# Fitting a nanobody to a DUF86 protein

A helical surface that mixes charged and nonpolar side chains poses a chemical problem: a binder must cover the greasy parts without stranding charges away from water. Here that surface belongs to a bacterial DUF86 domain-containing protein, and the binder is a nanobody.

Target sequence: MTQRTVLHFLEDILKATDAIYGFVLHMNYEAFANDEKTIRAVEREFEIIGEAVKKIPDSFTEKYPDIPWRSVAGMKDRLTHHYWETEADILWKTIKESVPQLKAIIKKMIENESMEKR

Starting nanobody: QVQLQESGGGLVQPGGSLRLSCTASESISSFVVMGWYRQISGKERELVARIRIISGRTDYSDSVKGRFTITRDNTKNTVYLQMNSLKRGDTAVYYCNAKDVNLFGPRDIWGQGTQVTVSS

Computed backbone of the complex, before any changes:
């Protein structure tokens, strides 16, 4: 796995976080919770994030031990184990709190790894 | 570290009422769900009632439906369990629970418990 290939997985994660923002743009919780199409789209993006994280090699993730790689990889499964109401509540909270944190982390990694390639 | 403090337990006769309170050391808007579990002597801890903090939706075990009501007051960081028409079978230690999920994984927080005894 090359560093260039890892950057592509990181960029896929970043794209997924941006897609989630776009899907919920101008929504409040009530609108989101009643929009099954948007819920499914958000769930799919979390699955994409988890799949991309799982493809990042240990040699890279060991460089960033403070990042909760296992938790991020399993995010979709945790979010979909609940009733549909739990699912909407947990998804909404995750969108508002965890997705911004993940985006910031991934952006910083991409910047750091791109500078090392100069 | 988040703490949950229960109060309101005690001795009550069958048919009586009690109100349990659970106050969190942080804003309860930080949680996804809060609820009450109970442990009847010699049995496993079981769900009694829970409330989803964002939506306000509630769930009850079949054994307490229609008799118990869970509510919240976000301004006091407190969740309540109103227990009416109490029965001897409701005798248990009642535990407050709060659950959250963040980027680092789930949190599952328990209070110390408060005794409810229904006896004539």
């Amino acid at each position: 796995m090359t560093q260039r290939t890892v950057l592509h997985f990181l960029e896929d994660i970043l794209k997924a976080t941006d897609a989630i923002y776009g899907f919920v743009l101008h929504m409040n919780y009530e609108a989101f919770a009643n929009d099954e199409k948007t819920i499914r789209a958000v769930e799919r993006e979390f699955e994409i994030i988890g799949e991309a994280v799982k493809k990042i090699p240990d040699s890279f993730t060991e460089k960033y031990p403070d990042i909760p790689w296992r938790s991020v990889a399993g995010m979709k499964d945790r979010l979909t184990h609940h009733y549909w109401e739990t699912e909407a509540d947990i998804l909404w909270k995750t969108i508002k709190e965890s997705v911004p944190q993940l985006k910031a982390i991934i952006k910083k990694m991409i910047e750091n790894e791109s500078m090392e390639k100069r | 570290q988040v703490q949950l403090q229960e109060s309101g337990g005690g001795l009550v006769q069958p048919g009586g009422s009690l109100r349990l309170s659970c106050t969190a050391s942080e804003s309860i808007s930080s949680f996804v769900v809060m609820g009450w579990y109970r442990q009847i002597s010699g049995k496993e801890r079981e769900l009694v009632a829970r409330i989803r903090i964002i939506s306000g939706r509630t769930d009850y075990s079949d054994s307490v439906k229609g008799r118990f009501t869970i509510t919240r007051d976000n301004t006091k960081n407190t969740v309540y369990l109103q227990m009416n028409s109490l029965k001897r079978g409701d005798t248990a230690v009642y535990y407050c629970n709060a659950k959250d999920v963040n980027l680092f994984g789930p949190r599952d927080i328990w209070g110390q418990g408060t005794q409810v005894t229904v006896s004539s």

All structures and outcomes below are computed predictions, and real binding may differ. Each candidate is made from the baseline, the best design so far, and its substitutions are kept only where stated. Numbering is sequential along each chain, without an antibody scheme, and residues are the binder's unless marked as the target's.

## S55N, R57K and D100R

S55 rests on target Y29, R57 has no steady partner, and D100 forms a salt bridge with target K93. What follows when all three change?

Predicted binding is about the same. None of the new side chains holds a contact, but new hydrogen bonds, from S29 to target K93 and R52 to target Y29, may compensate.

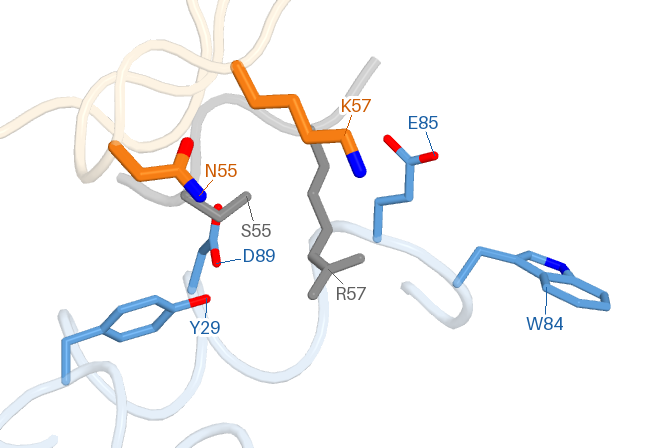
R57K and S55N, with old side chains gray, new ones orange, and target Y29, W84, E85 and D89 blue. In every panel, a dashed line is a polar contact in that particular model; the text counts only contacts that most of the models share.

## R52Y and D100Q

R52 in CDR2 lies against target T86 and D89, while D100 in CDR3 pairs with target K93. What does removing both charges do?

It is predicted to impair binding. Y52 keeps the same neighbours, but Q100 loses the salt bridge, and CDR3 loses backbone hydrogen bonds to target S71. Either substitution could be responsible.

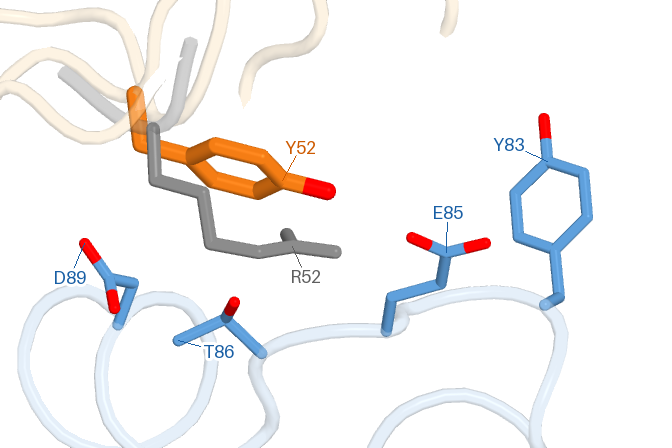
R52Y beside target Y83, E85, T86 and D89.

## S30T and D100K

S30 in CDR1 grazes target K93, the partner of D100. How do threonine and lysine fare here?

Binding is expected to suffer. T30 only brushes the target, and K100 finds no partner. Charge repulsion is plausible, though the earlier candidate carrying D100R held level, so it cannot be the whole explanation.

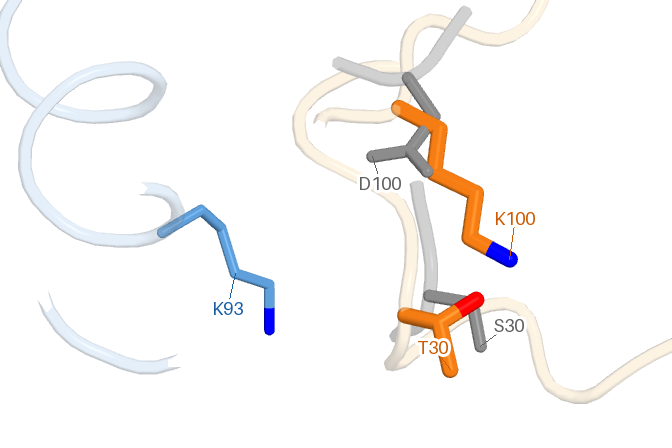
S30T and D100K near target K93.

## R57K and N102D

R57 has no lasting contact, and N102 skims target S71, R78 and S98. What comes of a conservative swap plus a new acid?

The pair is predicted to impair binding. The backbone of D102 bonds to target S98, but the nanobody shifts. R50 and R52 gain salt bridges to target E87, which perhaps fail to repay lost packing on target Y29 and T86.

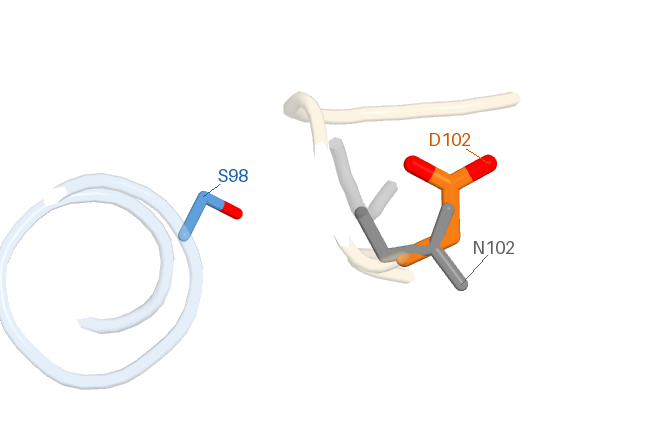
N102D beside target S98.

## R52S and R57Y

Of these CDR2 arginines, only R52 has steady contacts, with target T86 and D89. What if they become serine and tyrosine?

Predicted binding weakens, and the nanobody cannot be placed reliably. Serine may be too short to replace R52, but no contacts are available to confirm this.

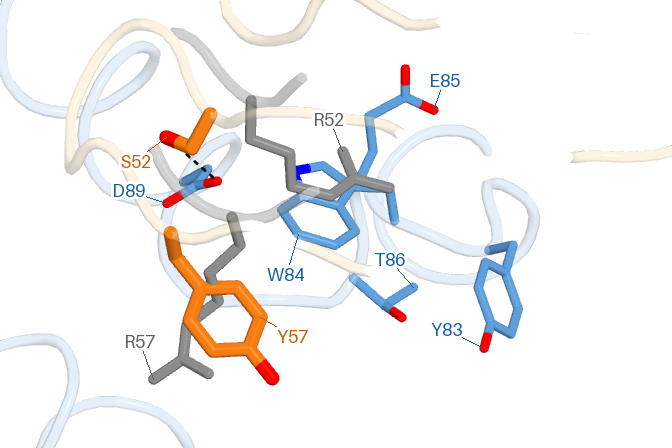
R52S and R57Y near target W84, E85, T86 and D89.

## I54V, S55A and N102L

I54 sits against target Y29, D89 and W92, S55 shares target Y29, and N102 makes only glancing contacts. What does trimming CDR2 while adding leucine to CDR3 do?

The trade is predicted to impair binding. L102 meets target K93, T94 and E97, and A55 still packs, but V54 hardly reaches the surface and the D100 salt bridge disappears. Those losses probably outweigh the gains.

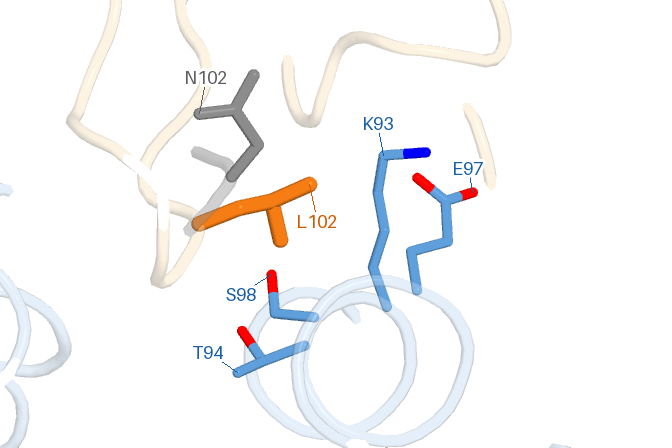
N102L with target K93, T94, E97 and S98.

## N102E and L103S

Next to the loosely engaged N102, L103 nestles among target P68, V72, S98, Q101 and L102. How does this region take to glutamate and serine?

Expected binding falls sharply, and no dependable pose emerges. Serine probably cannot fill the largely nonpolar patch that leucine covers, although the added charge may contribute.

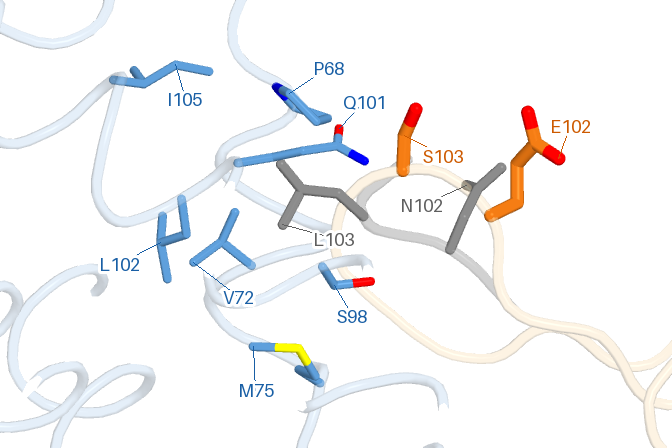
L103S and N102E near target P68, V72, M75 and L102.

## S30R and I54F

S30 lightly touches target K93, and I54 meets target Y29, D89 and W92. What happens when both grow?

This is predicted to impair binding severely, leaving the pose uncertain. A rigid phenyl ring may crowd the target's aromatics, but its effect cannot be separated from the arginine's.

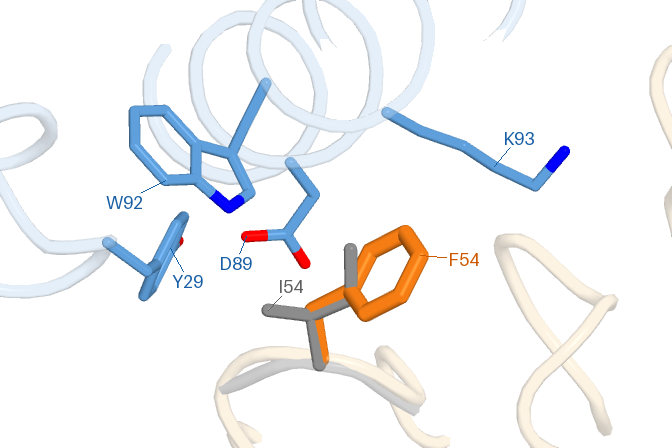
I54F, laid onto the baseline pose, with target Y29, D89, W92 and K93.

## S30N, V32I and I53L

V32 lies on target I90 and K93, S30 brushes that lysine, and I53 has no steady contact. What do three modest substitutions bring?

Modelled binding is essentially unchanged. I32 adds target D89, and the N30 backbone bonds to target K93. Lost CDR3 hydrogen bonds to target S71 may cancel these gains.

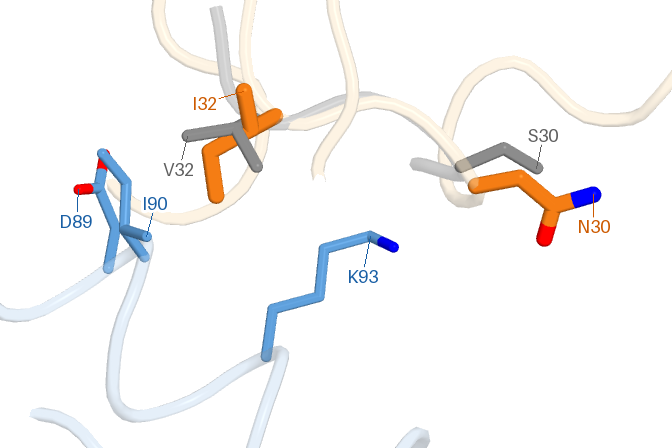
V32I and S30N beside target D89, I90 and K93.

## V32I and F104H

V32 touches target I90 and K93, and F104 leans on target P68. What if isoleucine at 32 comes with histidine at 104?

Together they are predicted to improve binding, and both enter the baseline. I32 extends to target T86 and D89, while H104 stays on target P68 and adds a backbone hydrogen bond to target S71. Broader packing may pay off when CDR3 also stays anchored.

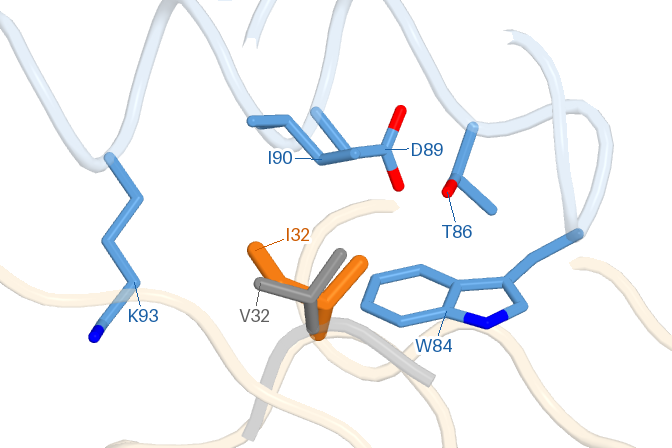
V32I among target T86, D89, I90 and K93.

## V33Y and K99L

Neither V33 in CDR1 nor K99 in CDR3 holds on to the target. What changes with tyrosine and leucine?

Predicted binding improves, so both are carried forward. Y33 reaches target T86, and L99 settles against target Y83 and I90. The likely benefit is a wider interface, with a nonpolar side chain replacing a charge beside hydrophobic residues.

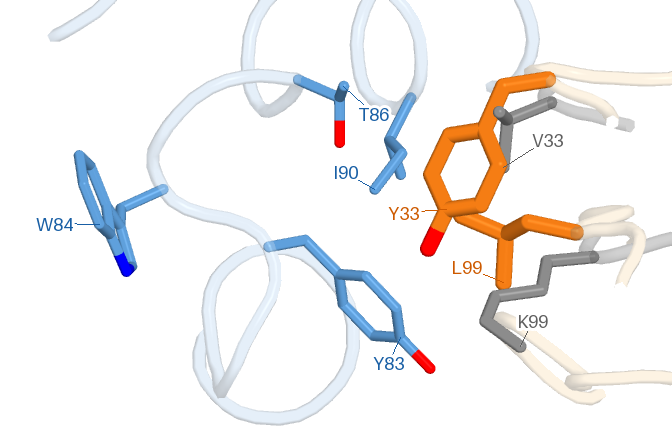
K99L and V33Y with target Y83, W84, T86 and I90.

## I54L and H104W

I54 now rests on target Y29, while H104 touches target P68 and bonds through its backbone to target S71 and R78. How do an isomer and a larger ring compare?

They are predicted to impair binding greatly. W104 spreads over target I67, P68, V72 and I105, but the pose moves, L54 disengages, and Y33 and R52 leave target T86. Accommodating tryptophan may pull the other loops away, or leucine may fit poorly.

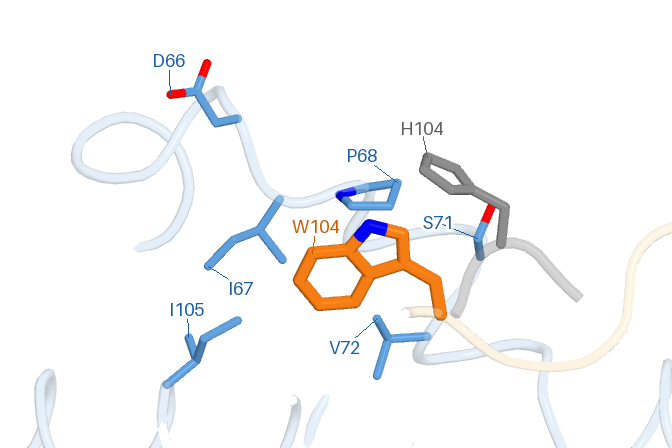
H104W among target I67, P68, V72 and I105.

## Y33F and L99F

Y33 contacts target T86, and L99 contacts target Y83 and I90. What does phenylalanine do in both places?

A large drop in binding is predicted. F33 retains its contact, but F99 merely grazes target I90. Leucine's shape seems to matter, though the missing tyrosine hydroxyl could matter too.

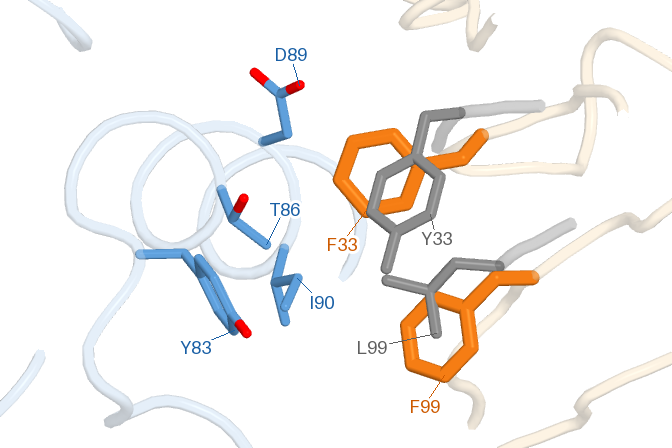
L99F and Y33F near target Y83, T86, D89 and I90.

## Y33R and L99I

With Y33 on target T86 and L99 on target Y83 and I90, what about arginine and isoleucine?

These are predicted to impair binding heavily. R33 makes salt bridges with target E87 and D89, yet I99 loses contact and D100 parts from target K93. The new ion pairs, which compete with water, apparently cannot cover those losses.

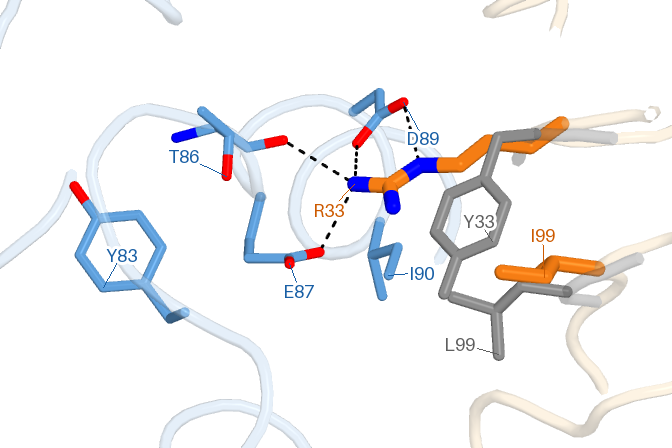
Y33R and L99I with target Y83, T86, E87, D89 and I90.

## L99I and G105D

L99 lies against target Y83 and I90, and G105 just reaches target R78. What results from isoleucine at 99 and an acid near that arginine?

Computed binding is far weaker, with no trustworthy pose. Isoleucine branches closer to the backbone and aspartate restricts it more than glycine does, so either might distort CDR3.

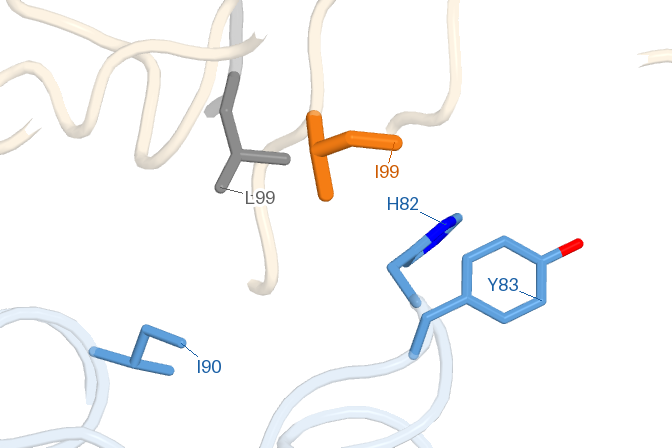
L99I near target H82, Y83 and I90.

## I53M, P106T and R107E

P106 covers target R78, L79 and Y83, whereas I53 and R107 lack stable partners. How does replacing all three turn out?

The set is predicted to improve binding and joins the baseline. T106 keeps only target R78, and M53 and E107 make no steady contact. The benefit may be indirect: I54 gains target W92, S55 gains target Y29, and the L103 backbone bonds to target S71.

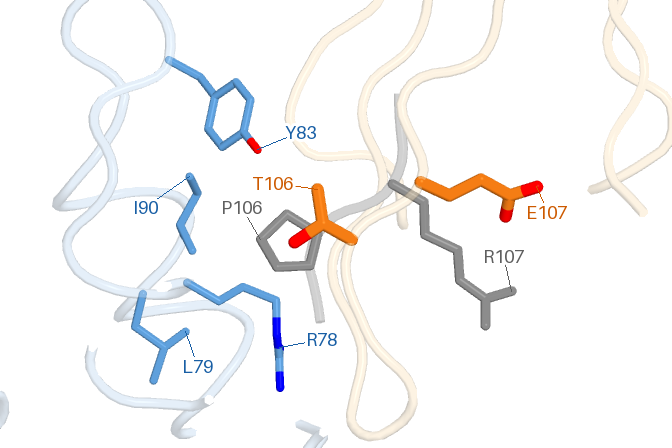
P106T and R107E with target R78, L79, Y83 and I90.

## R57S and H104Y

R57 now forms a salt bridge with target E30, and H104 engages target P68 and S71. What is the effect of serine and tyrosine?

Expected binding holds roughly steady. Y104 reproduces the histidine's contacts, while S57 loses the bridge, suggesting that this ion pair contributes little.

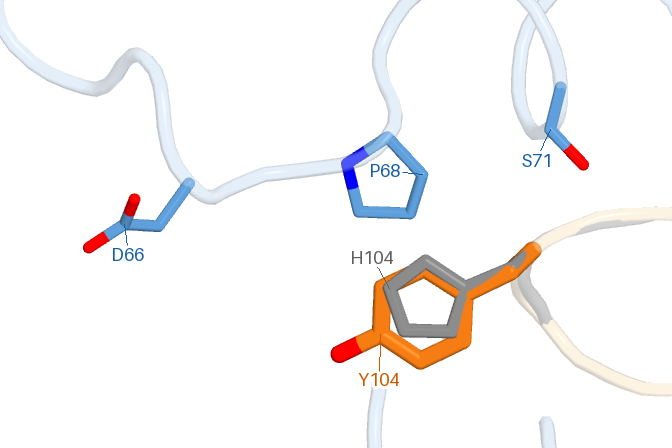
H104Y beside target D66, P68 and S71.

## I32V, R52N and L103I

I32 spans target D89, I90 and K93, R52 pairs with target E85, and L103 sits on target P68, V72 and S98. What if two shorten and the third changes its branching?

The combination is predicted to impair binding strongly. V32 loses target I90, N52 trades the salt bridge for a hydrogen bond to target D89, and I103 still packs but no longer bonds to target S71. The D100 bridge also breaks, so several losses probably add up.

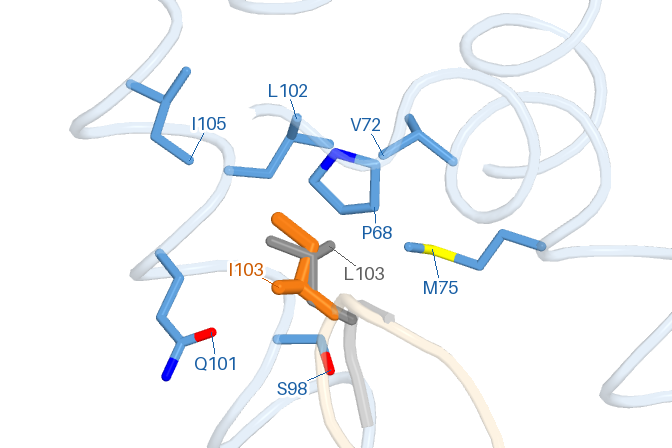
L103I among target P68, V72, S98, Q101 and L102.

## What this target asks of a binder

The best design carries V32I, V33Y, I53M, K99L, F104H, P106T and R107E. It is predicted to bind far better than the start, with a confidently modelled interface.

Final sequence: QVQLQESGGGLVQPGGSLRLSCTASESISSFIYMGWYRQISGKERELVARIRMISGRTDYSDSVKGRFTITRDNTKNTVYLQMNSLKRGDTAVYYCNALDVNLHGTEDIWGQGTQVTVSS

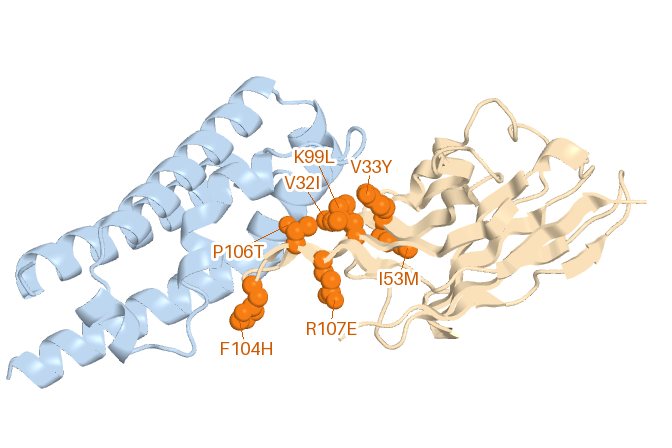
The final complex, with the target pale blue, the binder pale orange, and side chains that differ from the start as orange spheres.

Because substitutions come in groups, each position's preference is an inference. In CDR3, the predictions favor leucine at 103 against target P68 and V72, histidine or tyrosine at 104, glycine at 105 with its backbone bond to target S71, and aspartate at 100 facing target K93. They also favor leucine at 99, although it is not among the final design's steady contacts.

In CDR1 and CDR2, they favor isoleucine at 32 over target I90, tyrosine at 33 on target T86, arginine at 52 beside target E85, and isoleucine at 54 against target Y29 and W92. They argue against shortening 52, reshaping 54 or 99, making 103 small and polar, or placing tryptophan at 104. On this surface, even closely related hydrophobic side chains may not be interchangeable.